Scientist: What is the starting design, and how does it sit on its target?

The target is the HSP20-family chaperone IbpA from an unclassified Brevibacterium, possibly just one domain: MKETTRDSDVSRLQDLIDHSHLKSIDYYEVSARRFESESPAGESGNVSIDLAVRSDESEFGIRLTGTADFPQGQATVSVAGEYEAEDGFVVHERTVRHFANEVGVMTVLPYLREGVATITAKVFGSPVHLPIIPRGEITIDLEDPDSRESD

The starting design is a 90-residue minibinder: QEEEEIKIRITIVYVADDDDDAELVISLLESLAREFLEAAAAAGAEDVSVTLDKDDDDDGRTRWRLYIDFKLDSDNLLAFMARLASPSRQ

Computed backbone of the complex, before any changes:
Amino acid sequence: MKETTRDSDVSRLQDLIDHSHLKSIDYYEVSARRFESESPAGESGNVSIDLAVRSDESEFGIRLTGTADFPQGQATVSVAGEYEAEDGFVVHERTVRHFANEVGVMTVLPYLREGVATITAKVFGSPVHLPIIPRGEITIDLEDPDSRESD
Amino acid sequence: QEEEEIKIRITIVYVADDDDDAELVISLLESLAREFLEAAAAAGAEDVSVTLDKDDDDDGRTRWRLYIDFKLDSDNLLAFMARLASPSRQ
């Protein structure tokens, strides 16, 4: 007798969430290089995000690797959220992919973002008057959405 | 009086096994893309397009590539990058 695929996936995902914890955020690469002169190949930039999941017995990880390629320079940041499941819990790779979609990417992405922004600011070296983002306020500077998402 | 524009391509790559559900993979890629699209919109991105490609490799795996292309005024590049660093949630 077979559960529907969706019901089984939801149950397995919830079990994984309930029986695992984030062990660490690990950076595997933080590098950047400023070019001596801006690229003459037009004004273009490229950001590439590579997502990888892995599992091995009671451990699993979600790794994001971002590469930024701009006229001023290039940067690479690779960072992973490393999780550990409780003893005896079986970790299925398909469930880890669901975990990544619902939890893991959202957990790791801010670290990738911060890493890329920090290293490019340091290495590309442009003094720019960025909007001041007040600490403790999580407000997107978008046109008047009113905080319907506040809880 | 032309403003200098920079073209940006964000490429999100996911390699899936043959047995993976395409809807699950697409949902994952869309979730990642949403964060970048929000940052791009906040930085004043124009001409935004989103393209999804897939192809098979020799190992019987499927490589999915999601491309997000847009233009920014070059004055907004650091603002875009700063928005990538800020949590947009909630």

Colleague: All structures and outcomes here are computed, with no experimental confirmation. The binder's first strand pairs with the target's backbone from Glu43 to Leu51. Its first helix lies against target Asn101, Val105 and Leu109, and its second reaches target Phe70, Arg113 and Thr120. Each trial alters the template, our best binder so far.

Scientist: Might the Val13Ser variant be expected to bind more poorly?

Colleague: No; it should bind far better, and becomes the template. Both side chains leave the strand's backbone hydrogen bonds to target Ile49 and Leu51 intact. The pose shifts, bringing binder Ile26 and Glu30 against the target's tail around Leu142. That rearrangement may matter, since the local contacts don't explain the gain.

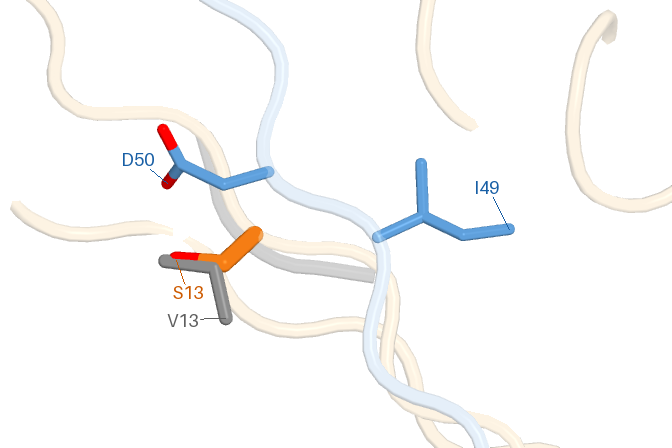
Val13Ser near target Ile49 and Asp50, with the old binder laid onto the new pose (old side chain gray, new orange, target blue). Each close-up shows one of several predicted models, with close polar atoms joined by dashes; the text follows the consensus of the predictions, so the two can differ.

Scientist: After Asp17Asn and Arg34Lys, does predicted binding go down?

Colleague: No, it stays level, so the template stands. In the first loop, Asn17 replaces a like-charge encounter with target Glu93 by a hydrogen bond, but loses the salt bridge to target Arg97. Those effects may cancel. Helical Arg34 only grazes the target, and lysine makes no lasting contact.

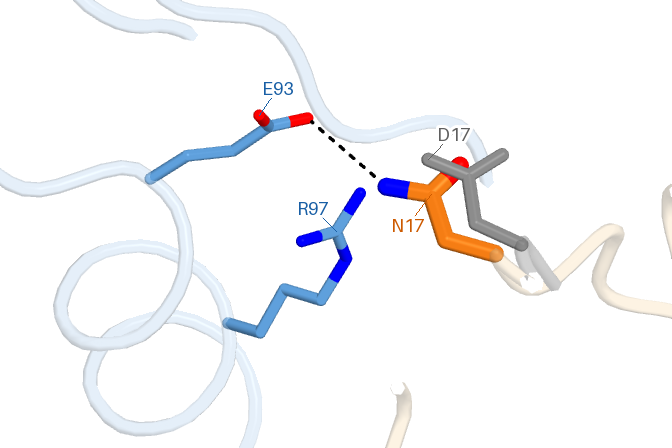
Asp17Asn with target Glu93 and Arg97.

Scientist: Is Ile6Met with Glu30Leu predicted to be better, worse or a tie?

Colleague: A tie, and neither is kept. On the first strand, Met6 adds packing against target Phe70 and Pro71. On the first helix, Leu30 gives up glutamate's contacts with target Ile140 and Leu142, and the pose shifts. Gain and loss could offset each other.

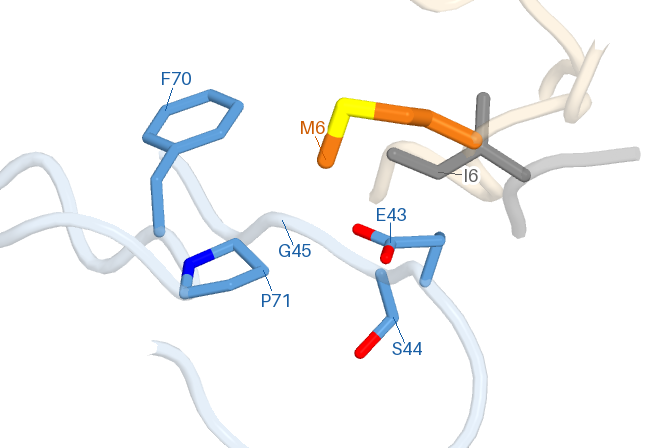
Ile6Met with target Glu43, Ser44, Gly45, Phe70 and Pro71.

Scientist: Might Thr11Ile with Asp21Tyr be expected to weaken binding?

Colleague: Yes, far poorer binding is expected, so both are dropped. Ile11 retains the strand pairing with target Val47 and Ile49. Tyr21 trades a loop salt bridge with target Arg94 for packing and a hydrogen bond to its backbone. The pose shifts, and binder Asp20 loses target Arg97, although binder Asp18 picks up Arg94. Disturbed charge pairing may contribute, but either substitution could be responsible.

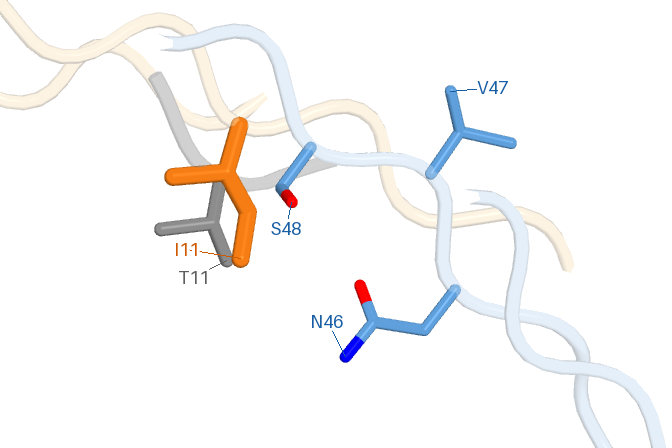
Thr11Ile with target Asn46, Val47 and Ser48.

Scientist: After Leu28Met, does predicted binding fall?

Colleague: No, it goes up instead, giving a new template. This first-helix position still packs against target Leu51 and Asn101, loses Ala100, and gains a hydrogen bond from its backbone to Asn101. Flexible, unbranched methionine may let the helix settle more comfortably.

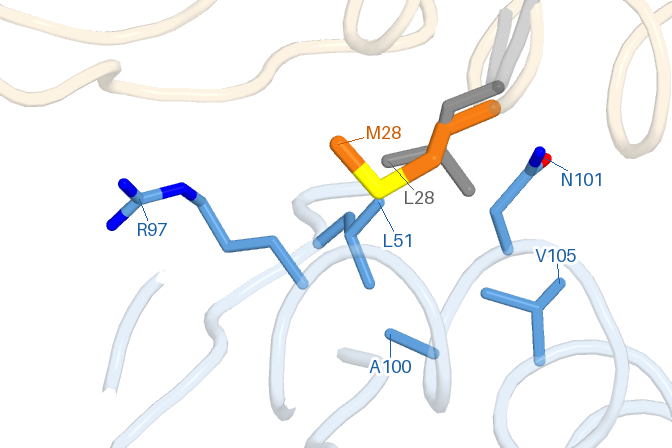
Leu28Met with target Leu51, Arg97, Ala100, Asn101 and Val105.

Scientist: How would you tag the prediction for Thr11Pro with Lys54Met: better, worse or tie?

Colleague: Far worse, with no reliable placement on the target, so the template stays. Thr11 forms backbone hydrogen bonds with target Val47 and Ile49, and proline lacks the amide hydrogen such pairing needs. Methionine on the second strand cannot replace Lys54's salt bridges to target Asp144 and Asp146. Both are plausible causes.

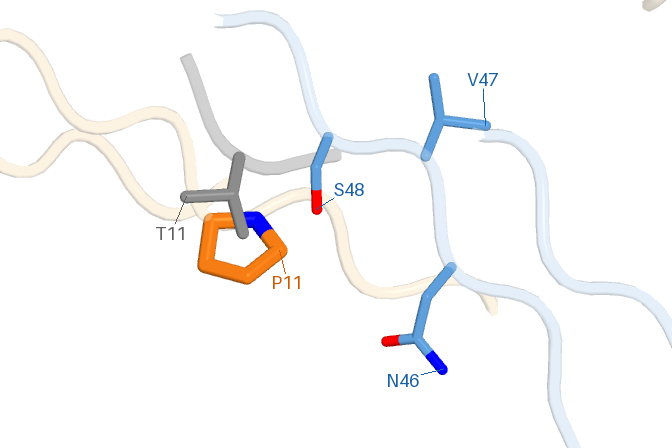
Thr11Pro near target Asn46, Val47 and Ser48, with the variant laid onto the earlier design's pose.

Scientist: Should we expect Phe36Tyr to bind more poorly?

Colleague: Yes, far more poorly, and it is discarded. Phe36, on the first helix, packs against target Ile49 and Leu109, whereas the variant has no dependable pose. The only addition is a hydroxyl, which suggests this greasy spot lacks room or a partner for it.

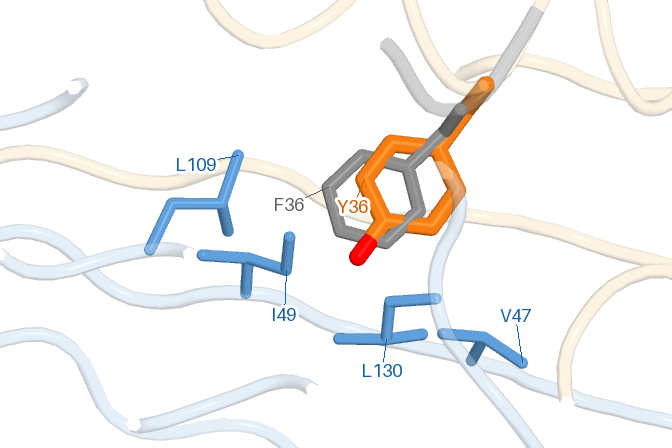
Phe36Tyr with target Val47, Ile49, Leu109 and Leu130.

Scientist: With Met81Phe and Ser86Thr, does modelled binding go down?

Colleague: No, it rises, and both enter the template. On the second helix, Met81 touches target Thr120 and Phe124; phenylalanine also reaches Ala68 and Phe70. Thr86, in the following loop, keeps serine's backbone hydrogen bond to target Arg113. Fuller hydrophobic packing is a likely explanation, though the substitutions aren't separated.

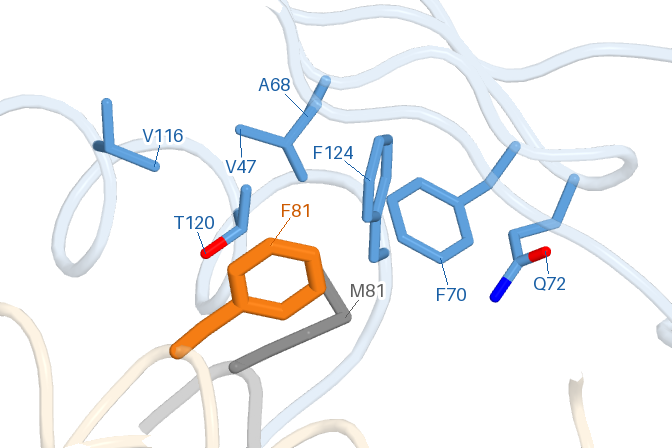
Met81Phe with target Val47, Ala68, Phe70, Gln72, Val116, Thr120 and Phe124.

Scientist: Better, worse or tie for Glu35Asp with Ala82Gly?

Colleague: Worse, by prediction, so neither stays. The shorter Asp35 keeps the first helix's salt bridge to target Arg113 and packs against it, but no longer reaches target Leu109. Gly82 loses alanine's contacts with target Val128 and Leu130, and may loosen the second helix. Either could hurt.

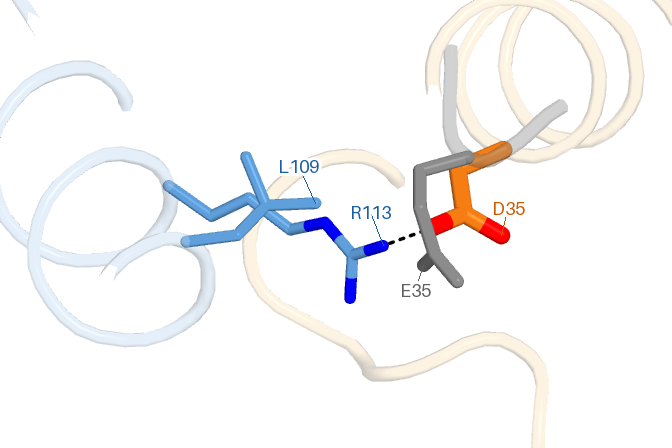
Glu35Asp with target Leu109 and Arg113.

Scientist: Might Ile6Met with Leu32Val be expected to bind less well?

Colleague: No; it should bind better, and both are carried forward. Met6 exchanges target Gly42 for Pro71 while keeping Ser44 and Phe70. The smaller Val32, on the first helix, holds target Leu51 and Leu109 but releases Leu64 and Val105. Binder Phe81 now reaches target Val47, so the helices may seat better. Met6 also appeared in a tie, and neither substitution can claim the gain alone.

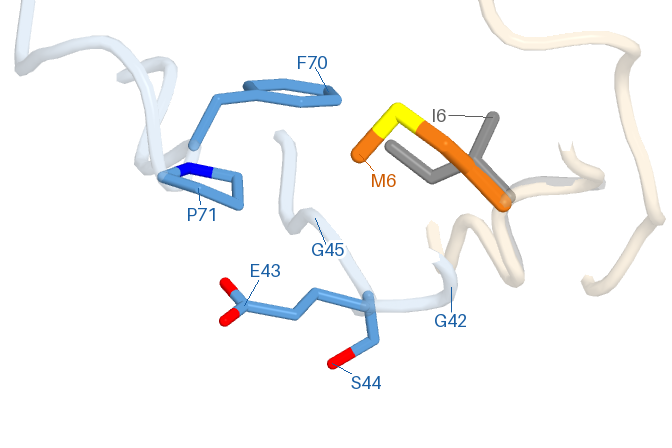
Ile6Met with target Gly42, Glu43, Ser44, Gly45, Phe70 and Pro71.

Scientist: After Glu5Lys, does predicted binding drop?

Colleague: No, it holds level, and the template is unchanged. Both residues merely brush target Glu43 from the start of the first strand, which probably explains why reversing the charge matters little.

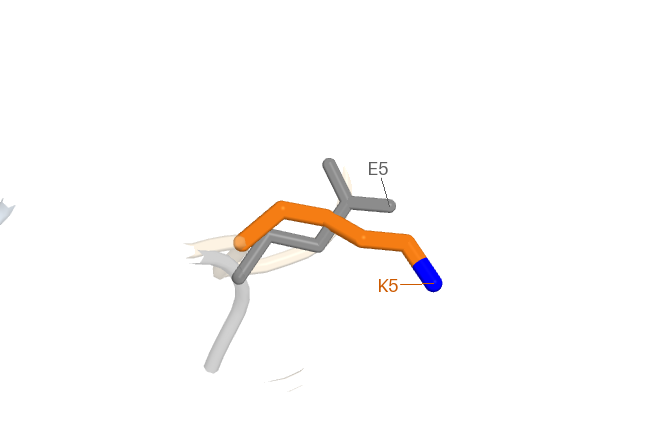
Glu5Lys, with no target residue close enough to draw.

Scientist: Which tag fits Ser31Asn: better, worse or tie?

Colleague: A predicted tie, so serine stays. It makes only glancing contact from the first helix, while asparagine hydrogen-bonds to target Asn101, including its backbone. The new bonds may simply replace bonds to water.

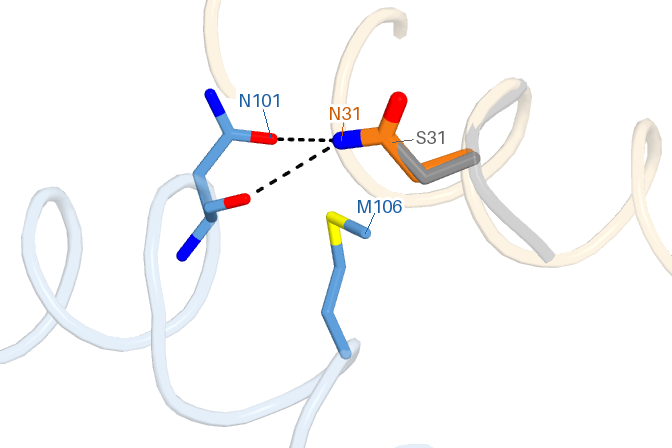
Ser31Asn with target Asn101 and Met106.

Scientist: Might Glu4Asp be expected to bind more poorly?

Colleague: No; binding should be similar, and we keep glutamate. Both acids rest against target Ala41 from the binder's opening loop, where length seems unimportant.

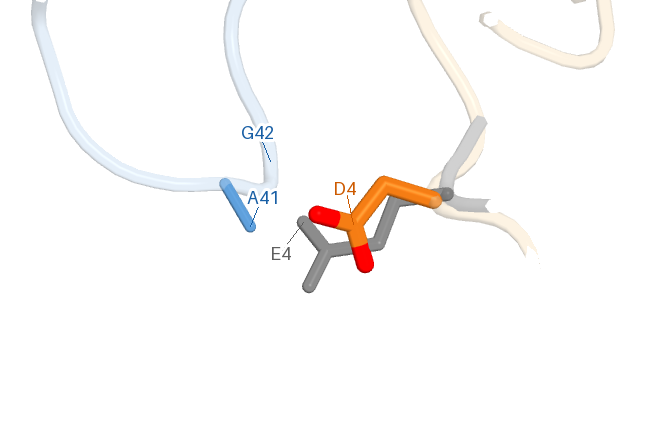
Glu4Asp with target Ala41 and Gly42.

Scientist: After Ser31Asn with Ala82Arg, does computed binding decline?

Colleague: No, it stays level, and neither is adopted. Asn31 again bonds to target Asn101, and also packs on Met106. Ala82 has no persistent contact in this template, and arginine only skims target Ala117 and Ala121. Binder Arg63 loses its salt bridge to target Asp50, perhaps offsetting any gain.

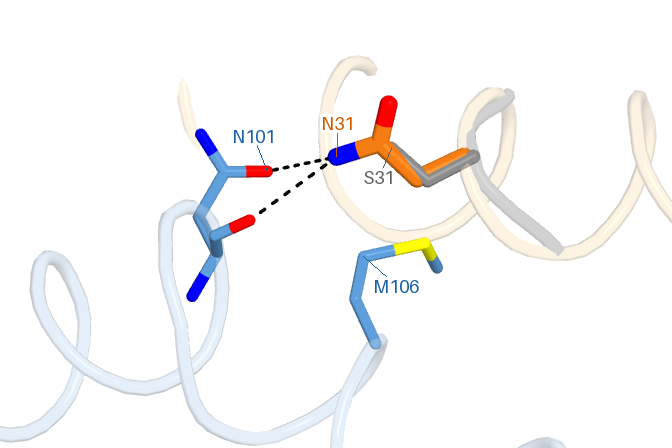
Ser31Asn with target Asn101 and Met106.

Scientist: Tag Phe36Val with Leu84Phe: better, worse or tie?

Colleague: Worse in the prediction, so the template stands. Val36 hardly reaches target Ile49, where phenylalanine packs. On the second helix, Phe84 keeps leucine's packing and backbone hydrogen bond with target Arg113. The pose shifts, and binder Ile12 also loses target Ile49. An underfilled patch is plausible, though Phe84 may contribute.

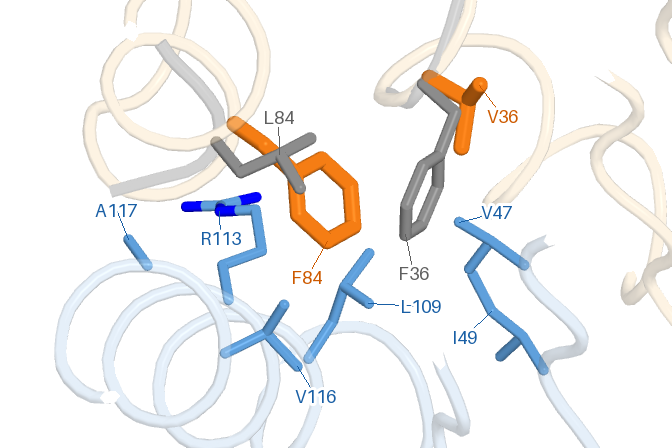
Leu84Phe and Phe36Val with target Val47, Ile49, Leu109, Arg113, Val116 and Ala117.

Scientist: Which design comes out best?

Colleague: The one carrying Ile6Met, Val13Ser, Leu28Met, Leu32Val, Met81Phe and Ser86Thr. It is predicted to bind far better than the start, with a confidently modelled interface.

Its sequence is: QEEEEMKIRITISYVADDDDDAELVISMLESVAREFLEAAAAAGAEDVSVTLDKDDDDDGRTRWRLYIDFKLDSDNLLAFFARLATPSRQ

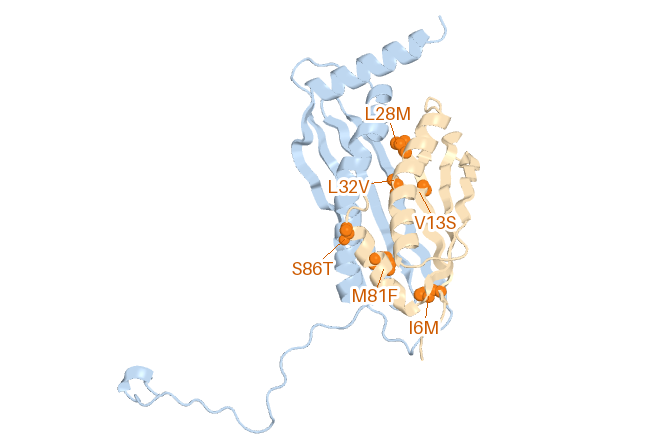
The final complex, target pale blue and binder pale orange, with side chains that differ from the start as orange spheres.

Scientist: What does this target want from a binder?

Colleague: The predictions favor unbroken strand pairing through binder positions 7, 9, 11 and 13, with serine at 13, which in the final model also hydrogen-bonds to target Asp50. They favor hydrophobic side chains alongside: binder Met28 by target Asn101, binder Val32 against target Leu51 and Leu109, binder Phe36 on target Ile49, and binder Met6 and Phe81 around target Phe70. Acids at binder positions 19 to 21 and 35 complement target Arg94, Arg97 and Arg113.

The clearest thing to avoid is tyrosine at 36. Paired substitutions also caution against proline in the pairing strand, glycine in the second helix, shrinking 35 or 36, and removing the charges at 21 or 54. The changes tried at binder positions 4, 5 and 31 offer no predicted benefit.